# A Minibinder Sheet Against Xanthine-Guanine Phosphoribosyltransferase

The starting design is a 63-residue minibinder that lays a four-stranded sheet across xanthine-guanine phosphoribosyltransferase from Idiomarina loihiensis.

Target sequence: MGWHSNREFFVSWEELHRATRELARRQLPAEQYKGIIAVSRGGLVPAAIVSRELNIRVVDCVAVSSYDHTEQRDDLQVMKDVTATEDGEGFLVVDDLVDTGNTMKFLRERLPKAKFVTVYAKPSGMEMVDDFVADLAQDTWIHFPWDMHLHYIEPLAGQES

Starting binder: QDEDDYGYYLYVEDKGNHLIVYLISDDDIEVFVFNLKSDKVTFFEVPADDREELYKRLEEALQ

Here is the predicted structure of the unmutated complex.
Amino acid sequence: MGWHSNREFFVSWEELHRATRELARRQLPAEQYKGIIAVSRGGLVPAAIVSRELNIRVVDCVAVSSYDHTEQRDDLQVMKDVTATEDGEGFLVVDDLVDTGNTMKFLRERLPKAKFVTVYAKPSGMEMVDDFVADLAQDTWIHFPWDMHLHYIEPLAGQES
Amino acid sequence: QDEDDYGYYLYVEDKGNHLIVYLISDDDIEVFVFNLKSDKVTFFEVPADDREELYKRLEEALQ
Repeated sequence: MGWHSNREFFVSWEELHRATRELARRQLPAEQYKGIIAVSRGGLVPAAIVSRELNIRVVDCVAVSSYDHTEQRDDLQVMKDVTATEDGEGFLVVDDLVDTGNTMKFLRERLPKAKFVTVYAKPSGMEMVDDFVADLAQDTWIHFPWDMHLHYIEPLAGQES
Repeated sequence: QDEDDYGYYLYVEDKGNHLIVYLISDDDIEVFVFNLKSDKVTFFEVPADDREELYKRLEEALQ
């Protein structure tokens, strides 16, 4: 693969759905899991898909920042306390992409017995996840379908003549 | 007849403070409401032909 410039990879809703179903299939049998932890925000839609495919209805989420070792705050009681007391055993942690792996490294320190999976992986971070469906070159700018609507351009309704 | 047609349709709504994911099949609609400020997750399921119950449950989940 030639290195000409930064590359871009645009993911349609259909492709995301298909890839995430494959991710879910790889995690079978579903009975090994008590619940799913979505990594906010990129992991939210993938986690919902995996929840549906594996019929795992205990779903929670976590957010992480550089200066905030975020705990799950106002969690619904959907997630059982078992995750906190068993180092994440029985939990499937789902994100859309692992890039540098820093988020996964942080989460593994808190949840060392959880299984960590992503839909896509880049070389710098792929050793930080237990599974992923597709690899990307490190310099790929991936555009997920939830980011391709009006987040990066002004809405047409706001553009007058 | 295609037996692989057990799918569901994925629809996603971004409502600023909430991300709503719909998983729609012939019989039911599963809905995740993710509160993006509190990290709260609400899940519910309604019959696919009951739009009134869907809107009621959504309104409750969104407050």

Nonpolar side chains from the sheet cover a helical patch of the target that includes Trp13, Leu44, Val45, Ala48 and Ile49. The binder's fourth strand meets the target strand around Cys61, while binder glutamates pair with target Arg52 and Arg57.

All structures and effects here come from computation, not experiment. Each mutant is built from the incumbent, the best design so far, and compared with it.

## The sheet and the helical patch

The F32Y change adds a hydroxyl to binder Phe32, which rests against target Ala48, Ser51 and Val59. The predicted interaction loses a great deal of strength against the incumbent. No reliable pose emerges, perhaps because the hydroxyl finds neither room nor a hydrogen-bonding partner.

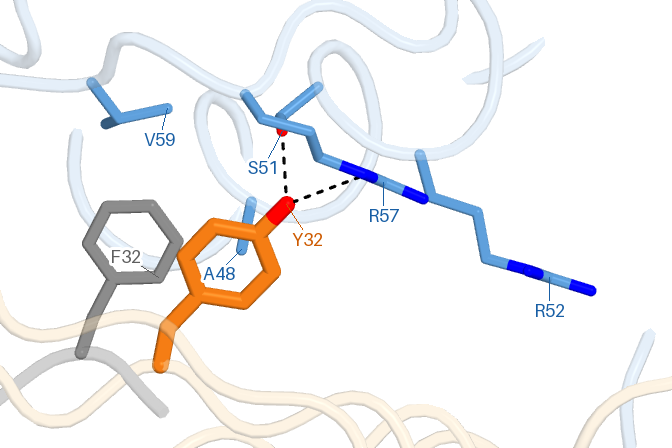
F32Y near target Ala48, Ser51 and Val59, with the old side chain gray, the new one orange and target residues blue. Here and below, any dashes link polar atoms that lie close in one sampled model; the text follows the consensus of the predictions, so the two can differ.

In F34I/K37Y, binder Phe34 starts against target Leu44, whereas the loop residue Lys37 has no steady partner. Computationally, this mutant binds far less favorably than the incumbent. Its placement is uncertain; losing the ring at 34 may matter, but the two changes cannot be separated.

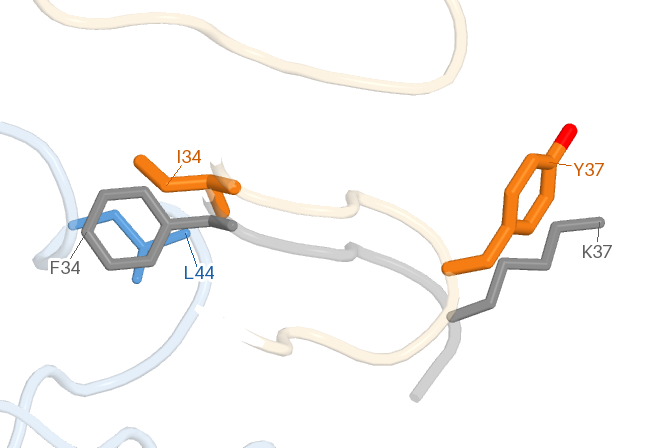
F34I/K37Y, with target Leu44.

V12L/F34L/E45L alters three binder contacts: Val12 with target Trp13 and Val45, Phe34 with Leu44, and Glu45 with Arg57. Predicted binding is sharply reduced. The model cannot settle on a pose, and altered packing or the loss of the Glu45 salt bridge could be responsible.

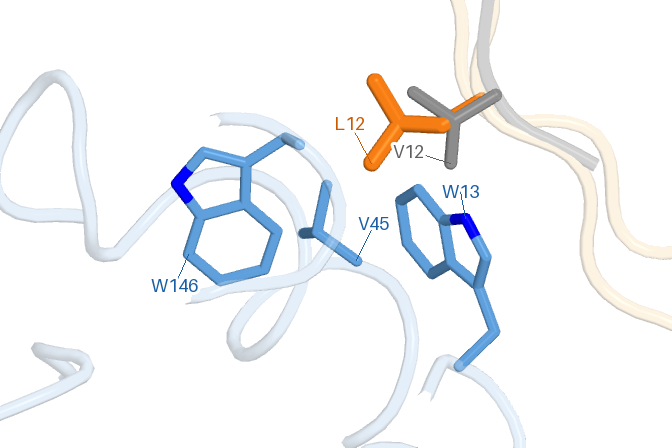
V12L near target Trp13, Val45 and Trp146, with the mutant laid onto the earlier pose.

Y8H/L19I/K40E replaces binder Tyr8, which hydrogen-bonds to target His17 and Glu53 and leans on Arg52. Binder Leu19 touches target Leu44, and Lys40 has no steady contact. The computed outcome is strongly negative for binding, with no dependable pose. A shorter histidine might fail to span the tyrosine's partners, though the other changes may contribute.

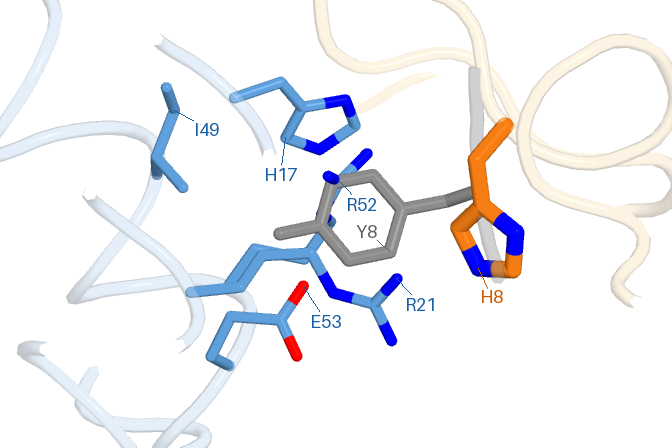
Y8H among target His17, Arg52 and Glu53.

V12F/K37Y/S38R enlarges binder Val12, beside target Trp13 and Val45, and two loop residues without steady contacts. The interface is expected to become much weaker, and the pose is again unresolved. Both mutants that enlarge position 12 fare badly, suggesting limited room, but neither isolates that change.

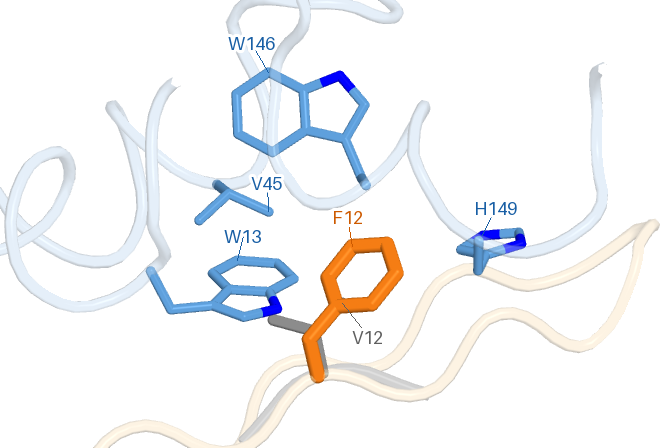
V12F near target Trp13, Val45 and Trp146, with the mutant laid onto the earlier pose.

## The fourth strand and its neighbors

D39H replaces the binder aspartate that lies against target Cys61. The predicted interaction gains greatly in strength, and this mutant becomes the incumbent. His39 rests on target Ala63, while binder Leu23 leaves target Ala48 and the Glu45 salt bridge disappears. A largely neutral ring probably suits this nonpolar spot better than a carboxylate, which is costly to strip of water.

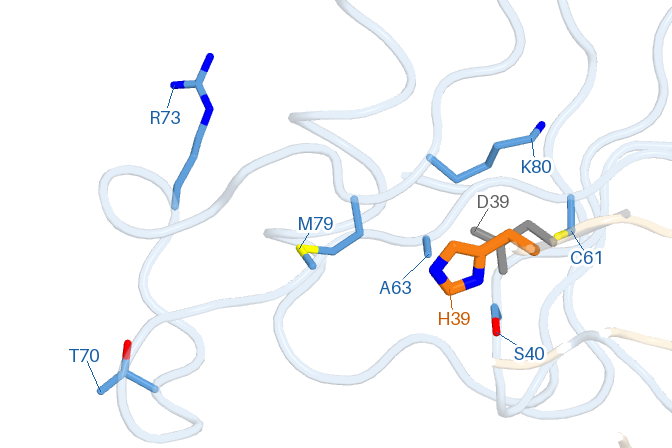
D39H beside target Cys61 and Ala63.

F34Y adds a hydroxyl to the binder ring touching target Leu44. Computationally, the mutant binds less favorably than the incumbent. Tyr34 keeps that contact and hydrogen-bonds to the Leu44 backbone, and the Glu45 salt bridge returns. The contacts do not explain the loss, although the new bond may fail to repay the hydroxyl's desolvation.

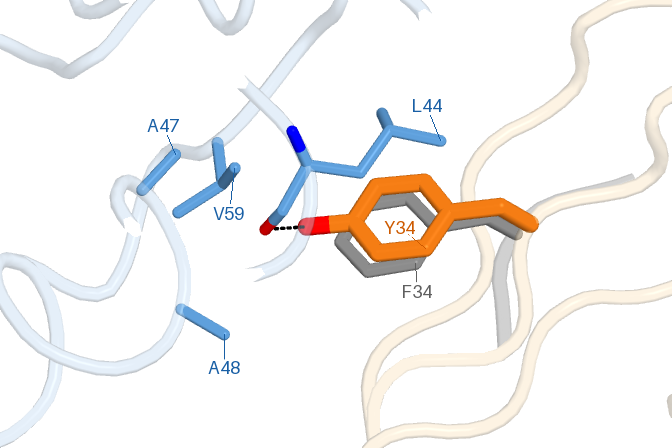
F34Y near target Leu44, Ala47 and Ala48.

Y6N/E30M/F34L changes binder Tyr6, by now against target His17, Arg18 and Arg21; Glu30, paired with Arg52 and Arg57; and Phe34, against Leu44. Predicted binding is reduced, and the pose shifts. Asn6 only grazes target Arg52, Met30 touches both arginines without charge pairing, and Leu34 meets Arg41 and Leu44. Lost aromatic surface and salt bridges plausibly outweigh the contacts gained.

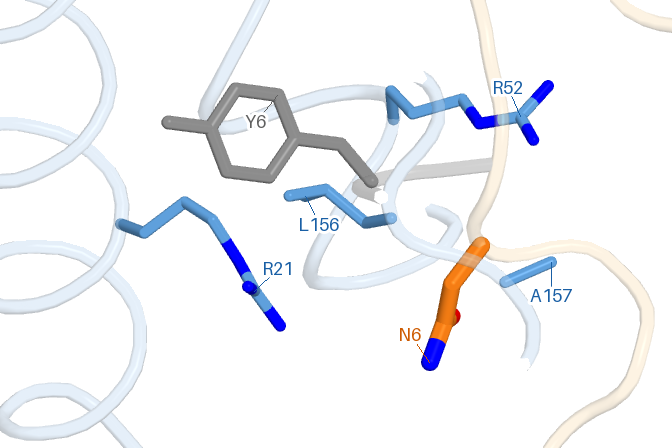
Y6N near target Arg21 and Arg52, with the old binder laid onto the new pose.

L36F enlarges a binder loop residue that touches target Arg41. The computed outcome is strongly negative for binding. Yet Phe36 keeps Arg41 and adds target Leu44, while binder Leu23 and Glu45 recover their earlier contacts. These gains leave the result unexplained; a rigid ring may simply fit this corner poorly.

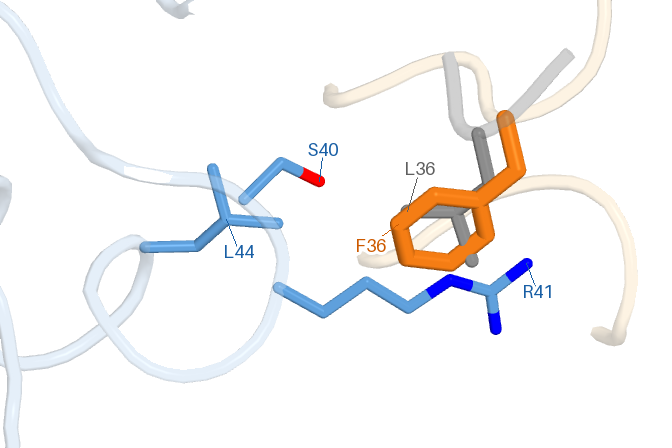
L36F beside target Ser40, Arg41 and Leu44.

## The edges of the sheet

D14E/F43L/R57E changes binder Asp14, which touches target Leu150; Phe43, which touches target Arg57; and the binder's own Arg57, a helix residue with no steady contact. The interface is predicted to become stronger, and all three changes carry forward. Glu14 forms a salt bridge with target Arg41, Leu43 retains its predecessor's contact, and Glu57 stays unengaged. Binder Glu30 loses its packing against target Arg52 but keeps that salt bridge. Glutamate's extra reach at 14 is a plausible, unisolated cause of the gain.

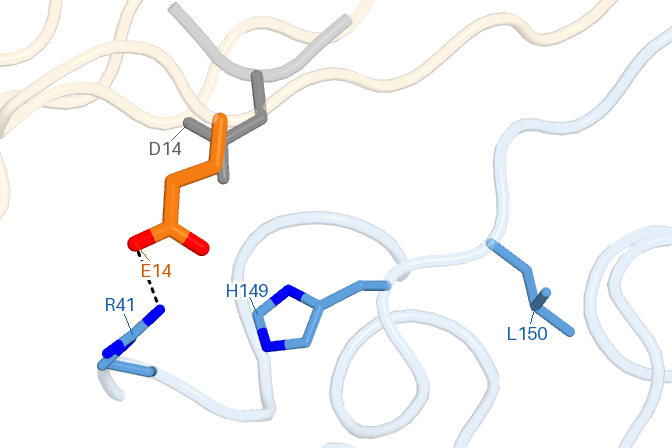
D14E near target Arg41, His149 and Leu150.

L23F/V41T alters binder Leu23, which touches target Arg52 and shares a backbone hydrogen bond with it, and Val41, which covers target Val59, Asp60 and Cys61. The modelled interaction loses strength against the incumbent. Phe23 spreads onto target Ala48 and Ile49 without the backbone bond, and binder Leu10 loses Ile49. Thr41 trades packing against Val59 for a hydrogen bond to its backbone. Either crowding at 23 or polarity at 41 could be the cost.

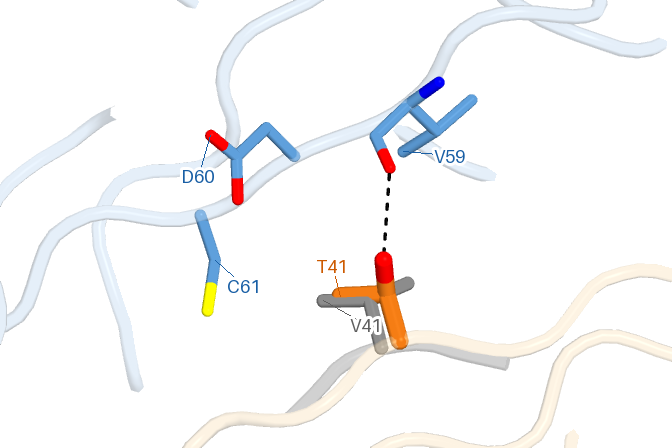
V41T along target Val59, Asp60 and Cys61.

L43I moves the branch point of the binder side chain touching target Arg57. Computationally, the mutant binds comparably to the incumbent, which stays. Ile43 turns to target Val59, apparently exchanging one modest contact for another.

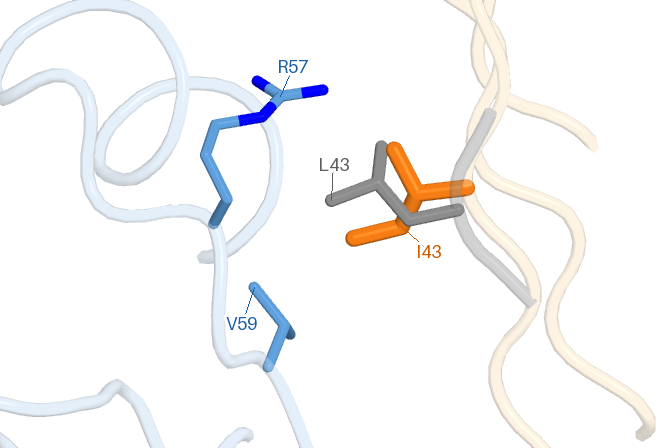
L43I near target Arg57 and Val59.

## The central strands

E30D/F34Y shortens the binder acid paired with target Arg52 and revisits the ring against target Leu44. Predicted binding is essentially unchanged, so neither change is kept. Asp30 pairs with both Arg52 and Arg57 of the target, and Tyr34 again bonds to the Leu44 backbone. Since F34Y alone was unfavorable in an earlier background, Asp30 may be offsetting it.

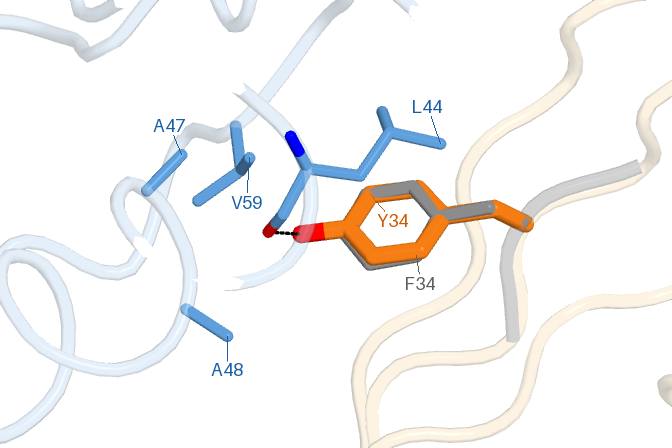
F34Y near target Leu44, Ala48 and Val59.

L10A/L19V trims binder Leu10, which touches target Trp13, Ile49 and Tyr152, and Leu19, which touches Leu44. The computed outcome is negative for binding. Ala10 retains only Trp13, while Val19 keeps Leu44. The pose shifts and binder His39 leaves target Ala63, suggesting that the smaller side chains underfill the patch.

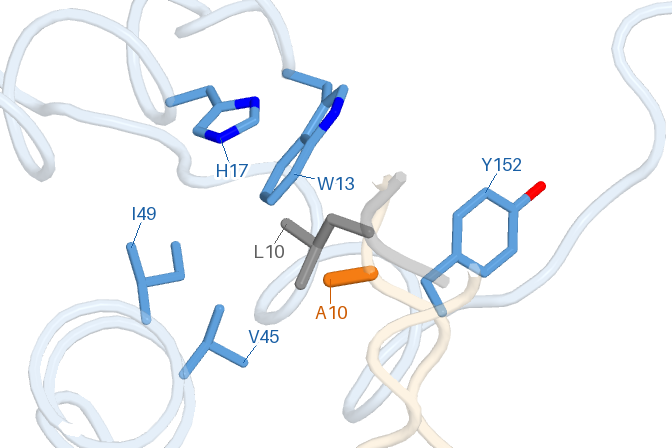
L10A near target Trp13, Ile49 and Tyr152.

L10I/E30D reshapes the same binder leucine and shortens Glu30, the partner of target Arg52. The interface is expected to become stronger, and this mutant becomes the incumbent. Ile10 keeps target Trp13 and Ile49 and exchanges Tyr152 for His17, while Asp30 bridges Arg52 and Arg57. Preserved nonpolar bulk and better charge pairing may both help.

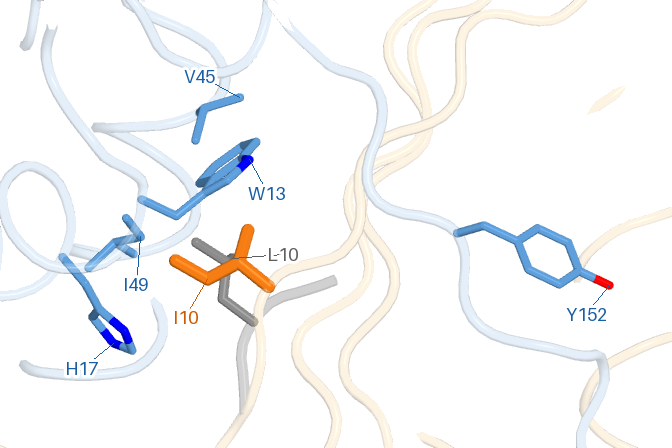
L10I among target Trp13, His17 and Ile49.

L23A/A48Y shrinks binder Leu23, now against target Ala48 and Arg52, and enlarges the binder's own Ala48, a loop residue without a steady partner. The predicted interaction loses strength against the incumbent. Ala23 keeps only Arg52, Tyr48 merely brushes target Glu160, and binder Ile10 loses target His17. The distant tyrosine probably cannot replace the packing lost at 23.

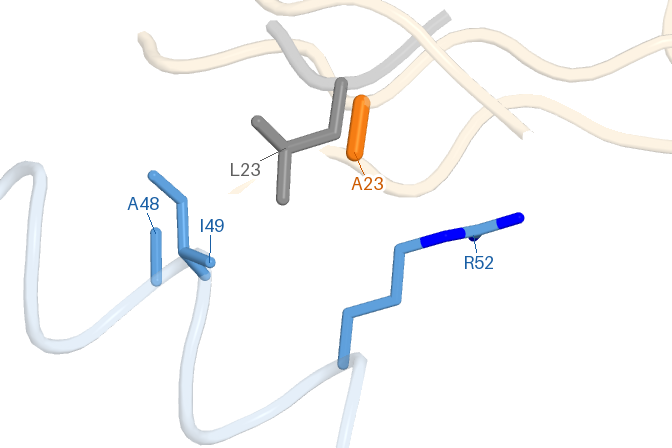
L23A near target Ala48, Ile49 and Arg52.

## What the target wants

The best design carries L10I/D14E/E30D/D39H/F43L/R57E. It has a confidently modelled interface and is predicted to bind far better than the start.

Final binder: QDEDDYGYYIYVEEKGNHLIVYLISDDDIDVFVFNLKSHKVTLFEVPADDREELYKELEEALQ

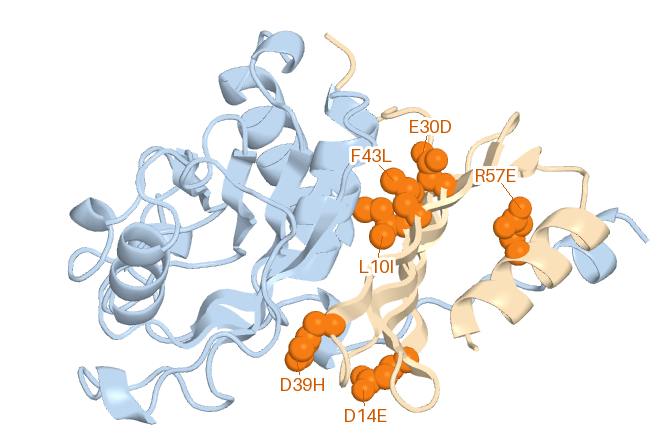
The final complex, with the target pale blue, the binder pale orange and side chains that differ from the start as orange spheres.

The predictions favor a closely fitted nonpolar center. Binder Ile10, Val12, Leu19, Val21 and Leu23 cover the target's helices, alongside Phe32 against Ala48 and Ser51 and Phe34 against Leu44. On the target's strand, they favor histidine over aspartate at binder position 39, the only gain traced to a single change. Nearby, the best design keeps Val41, and leucine or isoleucine serves about equally at 43.

Around this center, the favored design presents acids to the target's arginines: Glu14 to Arg41, Asp28 to Arg52, and Asp30 to Arg52 and Arg57. It also retains binder Tyr6 against target His17, Arg18 and Arg21, and Tyr8 with its hydrogen bonds to His17 and Glu53.

The predictions argue most directly against tyrosine at binder position 32 or 34 and phenylalanine at 36. Combined changes also suggest avoiding extra bulk at 12, alanine at 10, and either alanine or phenylalanine at 23. On this surface, an added contact or hydrogen bond does not by itself mean stronger predicted binding.